# Nanobody mutations against a Thermogladius MoaD/ThiS family protein

A proline, the second of a pair just ahead of the C-terminal tail, is the landmark of this site on a MoaD/ThiS family protein from Thermogladius. Side chains from all three CDR loops of the starting nanobody gather around it. Every structure and every effect on binding described here comes from computation, with no experimental measurement behind it.

Target sequence: MLEVYIKAYGVLGDYVREGRYTFREGVTVRELVETLVPLEVRRRFSIVVFVNDEPAPESRVVYNGDRVVLLPPSSGG

Starting nanobody: QVQLQESGGGLVQPGGSLRLSCAASGRISSSHLDSWFRQAPGKEREFVATADFASGRAFYADSVQGRFTVSRDNAKNTVYLQMNSLKPEDTAVYYCAIINYYGGAVTDAYWGQGTQVTVSS

The two are predicted to dock like this:
Amino acid sequence: MLEVYIKAYGVLGDYVREGRYTFREGVTVRELVETLVPLEVRRRFSIVVFVNDEPAPESRVVYNGDRVVLLPPSSGG
Amino acid sequence: QVQLQESGGGLVQPGGSLRLSCAASGRISSSHLDSWFRQAPGKEREFVATADFASGRAFYADSVQGRFTVSRDNAKNTVYLQMNSLKPEDTAVYYCAIINYYGGAVTDAYWGQGTQVTVSS
């Protein structure tokens, strides 16, 4: 199991509380977002992810101790 | 290929202000974030501020909220970071970044070389 620190900005903070979360080994950014953010929210907002302050594509694998930031730059794409 | 050049760093006393500039050359996607990061000696690079080009919506790290403002001048293709009420803890090399996204995911990013900001009496 991995432990990661997650912070969500803007409206995403209503759905993702800042703090530590656990995931299986090998979790991707996409899977992490799908776990944390309801589908209706993902359909309404773009969700840009930084991992350790690096912009991260959906395929990026997340590791133990990583810091993950979720940002909703625009709605509807 | 996008190239970024920061300027405006320097030495300033606590409580002072600086304005950093980031001049961009090359083509930038209409879906991008104008971003600033910083790295203090002996520390990992950390997020400072970002603003979405399309919506104008901006996000700031807690440590700078209310003191720093990101903006851009489209005619000059230049991004700014206005830093007010500076503290010794703000001492770092500041990097601008242009982060492109599509379909809600980062596609690529471009980074500047950094400009030093030192806050000291």

Residues are numbered sequentially along each chain, without an antibody numbering scheme. The landmark is target P73. Beside it lies a largely hydrophobic strand surface formed by target Y9, V48, F50 and L71, bordered by the loop carrying P55, A56, P57 and E58.

All mutations are in the nanobody. Each variant is compared with the parent, meaning the best design up to that point.

## D52→Y

Problem: How does the design fare with tyrosine in place of D52 in CDR2?

Solution: It ranks lower. D52 rests against target P73 in the parent, whereas the tyrosine variant has no reliably predicted binding arrangement. An aromatic ring can stack well on proline, but this one may be too large for the space. D52 stays.

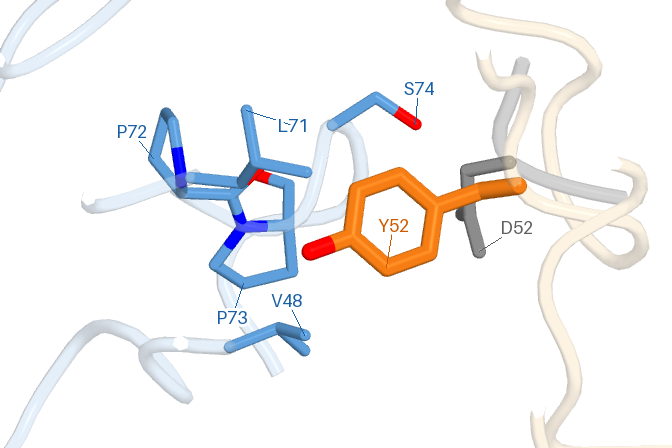
D52→Y is shown near target L71, P72, P73 and S74, with the old side chain gray, the new one orange and target residues blue. In every panel, a dashed line is a polar contact in that particular model; the text goes by what most predictions agree on, which may be fewer bonds.

## V106→L

Problem: What happens when V106 in CDR3 is lengthened to leucine?

Solution: The variant ranks lower and is set aside. Valine lies against target P55 and A56; with leucine, the model cannot place the nanobody with confidence. Both residues are hydrophobic, so the difficulty may be shape, as leucine branches one carbon farther from the backbone.

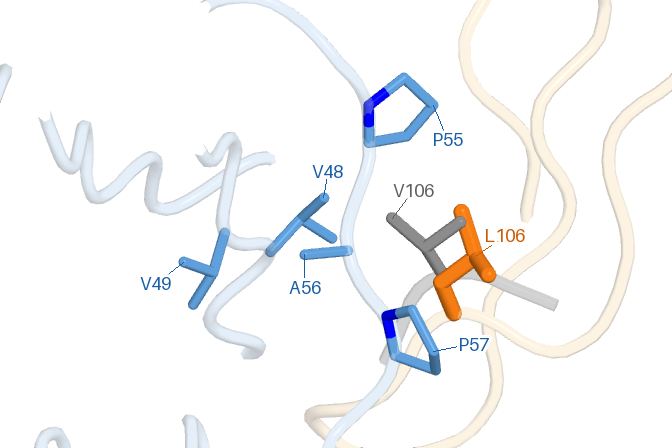
V106→L is shown with target V48, P55, A56 and P57.

## D52→P

Problem: What does proline do at position 52 of CDR2?

Solution: The design ranks far lower. The aspartate's contact with target P73 gives way to an uncertain complex. Proline restricts the backbone and removes its amide hydrogen, which could distort CDR2. Like tyrosine, it also gives up a small, charged hydrogen-bond acceptor. The parent keeps D52.

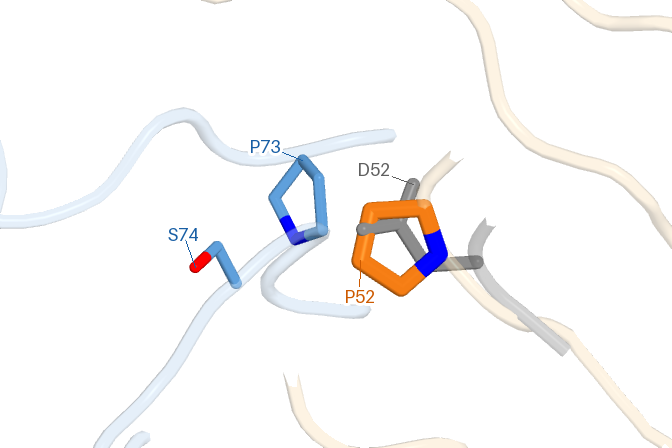
D52→P is shown beside target P73 and S74.

## I99→L

Problem: How does exchanging I99 in CDR3 for its isomer, leucine, affect the ranking?

Solution: This variant ranks far lower. I99 nestles against target F50 and P55, and no dependable pose emerges with leucine. Since size and hydrophobicity hardly change, the position of isoleucine's branch probably matters, either for the fit or for the shape of CDR3. I99 is retained.

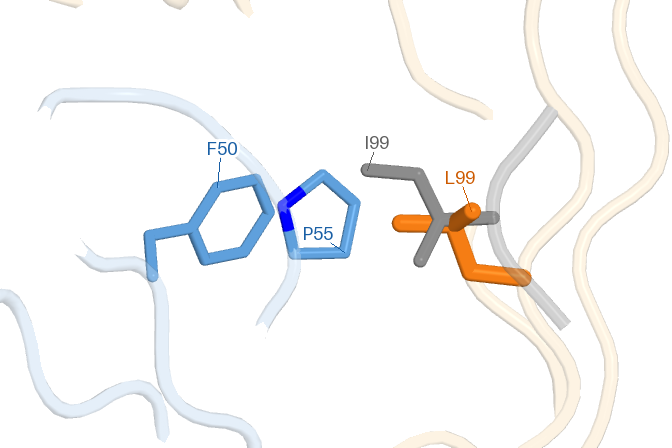
I99→L is shown with target F50 and P55.

## L33→A

Problem: L33 in CDR1 is shortened to alanine. Where does the variant rank?

Solution: Far lower than the parent, which keeps L33. Leucine touches both target V48 and P73, linking the strand surface to the proline pair. Alanine's methyl group is probably too short to span them, and the predicted complex becomes unreliable.

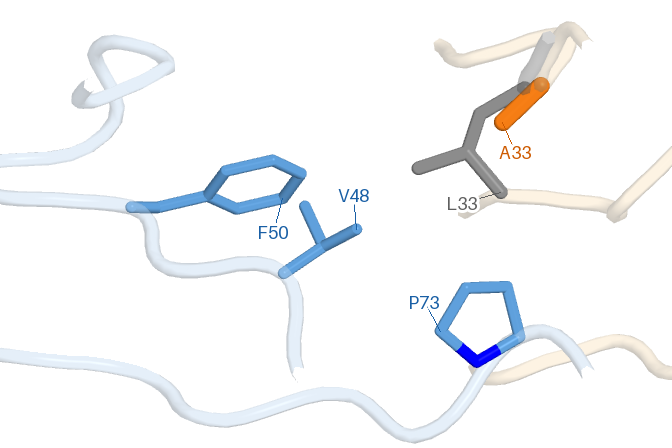
L33→A is shown near target V48, F50 and P73, with the variant superimposed on the parent's pose.

## F59→L

Problem: What follows from replacing F59 in CDR2 with leucine?

Solution: The design ranks far lower, so the mutation is dropped. The phenylalanine ring meets target Y9, L71 and P72, while the leucine variant settles into no convincing pose. A broad aromatic face seems to cover this patch in a way that a smaller, branched side chain cannot.

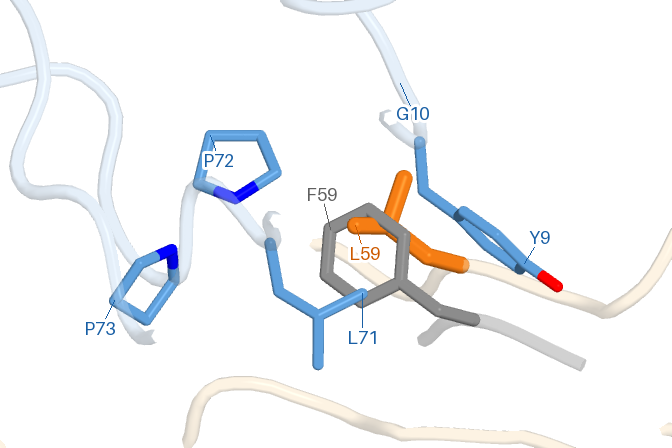
F59→L is shown with target Y9, L71 and P72.

## I99→G

Problem: How does the nanobody respond to glycine at position 99 of CDR3?

Solution: It ranks far lower, and I99 remains. Glycine has no side chain to offer target F50 and P55, it may loosen the loop, and the modelled arrangement is doubtful. Together with the leucine result, this suggests that the position needs both isoleucine's bulk and its shape.

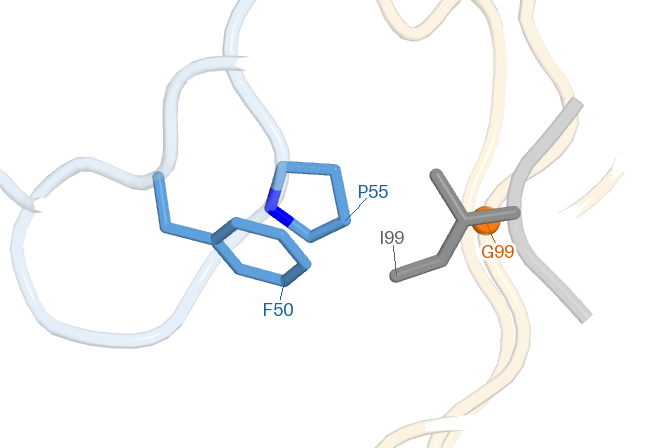
I99→G is shown beside target F50 and P55.

## S55→M

Problem: What is the effect of turning S55 in CDR2 into methionine?

Solution: The variant ranks far lower and is discarded. The serine hydroxyl forms a hydrogen bond with the backbone of target P73; with methionine, no trustworthy complex is predicted. Losing the hydroxyl could be responsible, as could crowding by the longer side chain.

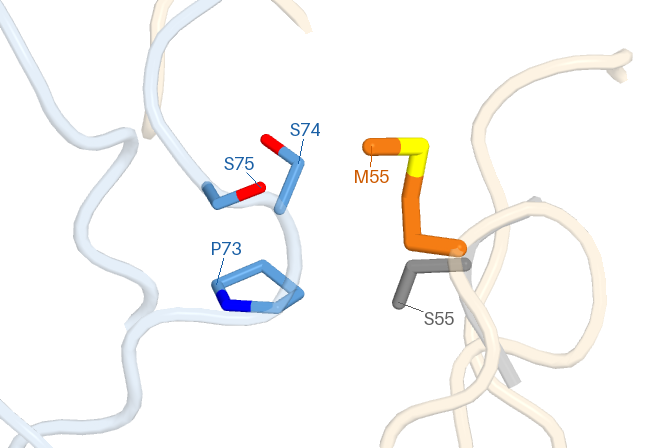
S55→M is shown near target P73, S74 and S75.

## R57→E

Problem: How does reversing the charge of R57 in CDR2, with glutamate, change the ranking?

Solution: The variant ranks higher and becomes the parent. Arginine donates a hydrogen bond to the backbone of target P72, whereas glutamate makes no lasting contact with the target. Nanobody S55 also loses its bond to target P73.

New contacts appear elsewhere. Nanobody D52 hydrogen-bonds to the backbone of target S74, nanobody G104 forms a backbone-to-backbone hydrogen bond with target I47, and nanobody V106 reaches target V48. The benefit therefore seems indirect, perhaps because the loops settle differently without the arginine.

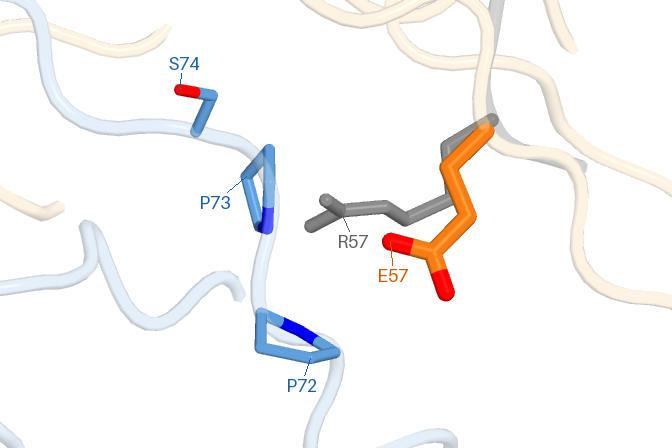
R57→E is shown with target P72, P73 and S74.

## T50→K

Problem: T50 in CDR2 becomes lysine. How does this compare with the parent?

Solution: It ranks far lower, and T50 is kept. The compact threonine sits against target L71, but the lysine variant cannot be positioned with any certainty. Burying a long, positively charged side chain beside a leucine is likely to be costly.

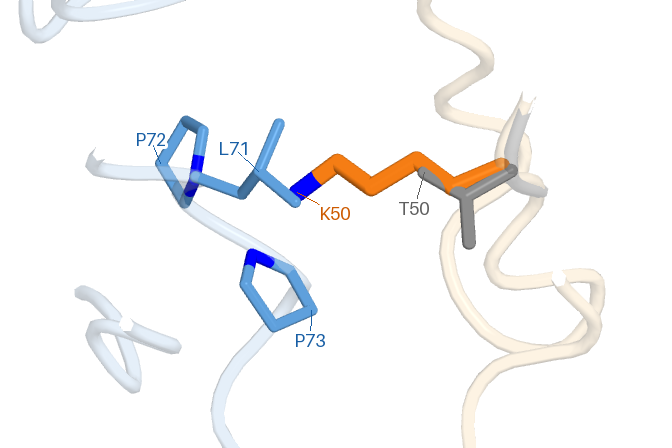
T50→K is shown near target L71, P72 and P73, with the variant overlaid on the parent's pose.

## A105→L

Problem: What happens when A105 in CDR3 is enlarged to leucine?

Solution: The design ranks far lower, leaving the parent unchanged. Alanine touches target E58, and with leucine the predicted binding mode is unclear. Extra hydrophobic bulk may suit this charged edge poorly, or it may disturb the neighboring stretch of CDR3.

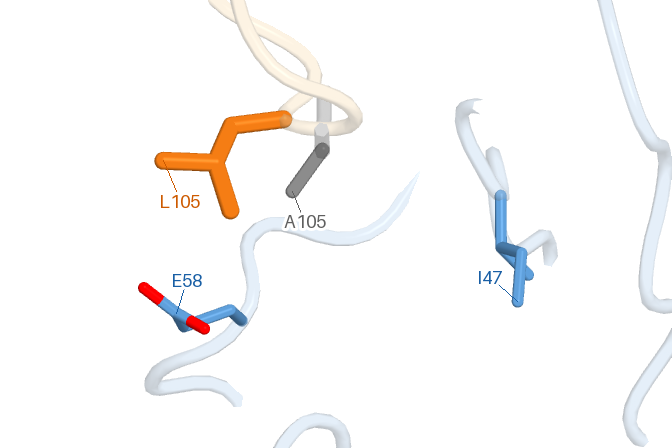
A105→L is shown with target I47 and E58.

## V106→M

Problem: How does methionine fare in place of V106 in CDR3?

Solution: It ranks higher, and M106 joins E57 in the parent. Methionine keeps valine's contacts with target V48, P55 and A56 and extends to P57. Elsewhere, nanobody F37 gains contact with target P55, while nanobody F47 loses touch with target Y9.

A flexible, unbranched chain may follow this surface better than valine or leucine. Leucine was tried before R57→E, however, so that comparison is imperfect.

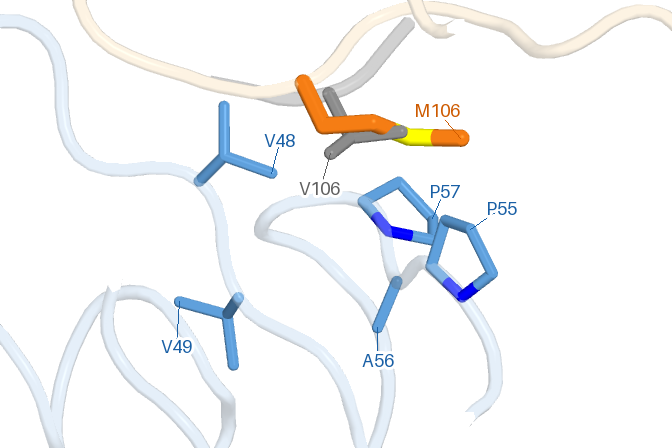
V106→M is shown with target V48, P55, A56 and P57.

## A105→L, revisited

Problem: What does leucine at position 105 of CDR3 do in the current parent?

Solution: The variant ranks lower, so A105 stays. Leucine keeps the contact with target E58 and adds target I47, but contacts vanish elsewhere. Nanobody F47 loses its backbone hydrogen bond with target D53, and nanobody T50 and M106 part from target L71 and V48, respectively. The larger side chain appears to nudge the rest of the interface out of place.

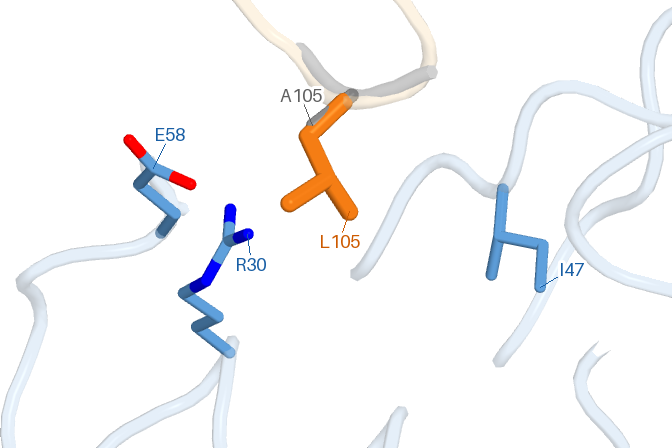
A105→L is shown near target R30, I47 and E58.

## Y101→W

Problem: Where does the design rank with tryptophan replacing Y101 in CDR3?

Solution: Far lower, and the parent retains Y101. Tyrosine lies against target S46, V48 and P73. Tryptophan touches all of these and also target S74 and S75, so the contacts alone do not explain the drop. The larger ring may fit with strain, or the tyrosine hydroxyl may be missed.

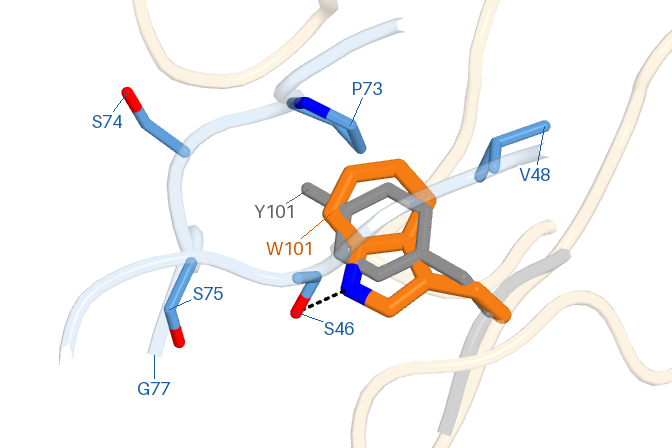
Y101→W is shown with target S46, V48, P73, S74 and S75.

## A105→V

Problem: What is the result of putting valine at position 105 of CDR3?

Solution: This variant ranks lower and is not carried forward. Valine touches target E58 just as alanine does, so the contacts reveal no cause. Taken with both leucine variants, the result suggests that this spot prefers a small side chain to a branched hydrophobic one.

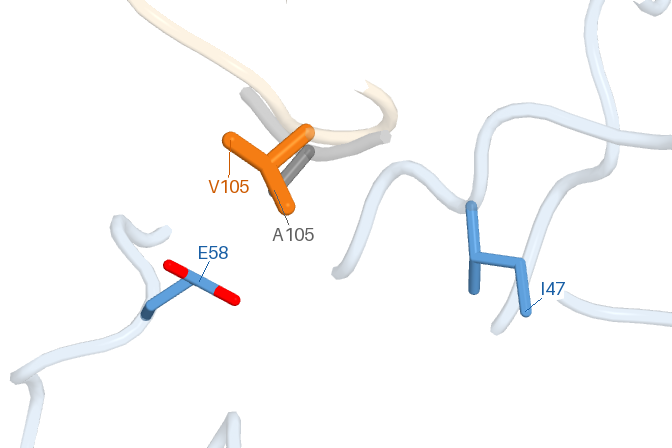
A105→V is shown beside target I47 and E58.

## F59→W

Problem: How does the design respond when F59 in CDR2 becomes tryptophan?

Solution: It ranks higher, making this variant the parent. Tryptophan meets the same target residues as phenylalanine, Y9, L71 and P72, so no new partner accounts for the gain. Its wider ring plausibly covers them more fully, which would also fit the large drop with leucine.

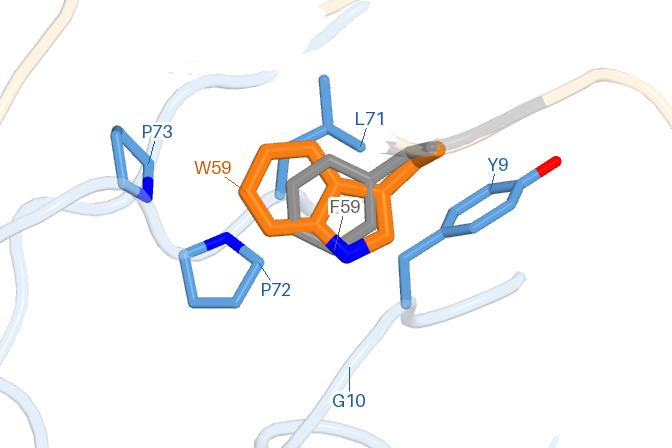
F59→W is shown with target Y9, L71 and P72.

## Y102→E

Problem: What does replacing Y102 in CDR3 with glutamate do to the ranking?

Solution: The variant ranks about level with the parent, which keeps Y102. Tyrosine only grazes target G77, and glutamate has no persistent partner on the target. Nanobody M106 loses its contact with target V48, with little apparent consequence. Position 102 seems to contribute little to the interface.

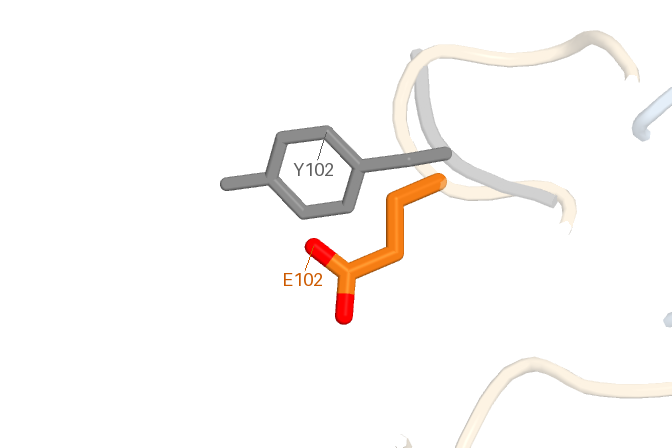
Y102→E is shown alone, as no target residue is near enough to draw.

## The resulting design

The best design combines R57→E, V106→M and F59→W. It ranks far higher than the starting nanobody, and its interface is predicted with confidence.

Final nanobody: QVQLQESGGGLVQPGGSLRLSCAASGRISSSHLDSWFRQAPGKEREFVATADFASGEAWYADSVQGRFTVSRDNAKNTVYLQMNSLKPEDTAVYYCAIINYYGGAMTDAYWGQGTQVTVSS

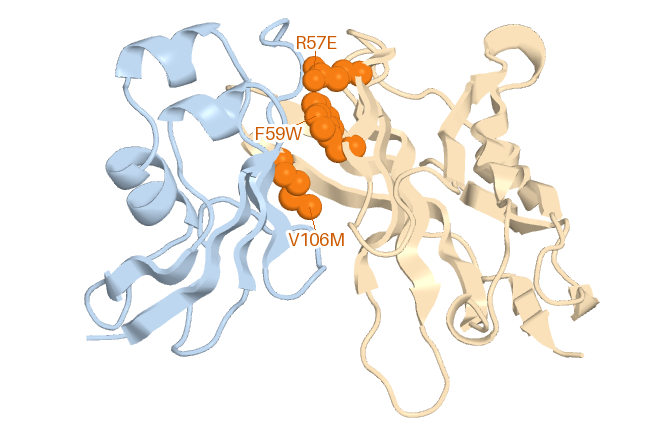
The whole final complex is shown with the target pale blue, the nanobody pale orange and the side chains that differ from the start as orange spheres.

## What this target wants from a binder

The predictions favor closely fitted hydrophobic side chains across the center of the site. Nanobody L33 and Y101 share target V48 and P73, and nanobody I99 fits against target F50 and P55. Position 59 does best with a broad aromatic ring over target Y9, L71 and P72, and position 106 with a flexible methionine along target V48 and P55 to P57.

Framework residues complete the modelled interface, although no variant tests them. Nanobody F37, F47 and W111 cover target F50 and P55 between them, and nanobody D62 forms a salt bridge with target K7.

Elsewhere the predictions favor compact residues: nanobody T50 beside target L71, A105 beside target E58, and D52 bonding to the backbone of target S74. Nanobody G103 and G104 make backbone hydrogen bonds with target G77 and I47. Glutamate is preferred to arginine at nanobody position 57, despite having no steady partner.

The computed rankings argue against shrinking nanobody positions 33, 59 or 99, and against leucine at 99 or 106. They also disfavor lysine at 50, tyrosine or proline at 52, methionine at 55, tryptophan at 101, and leucine or valine at 105. On this surface, a side chain's shape appears to matter more than how many target residues it reaches.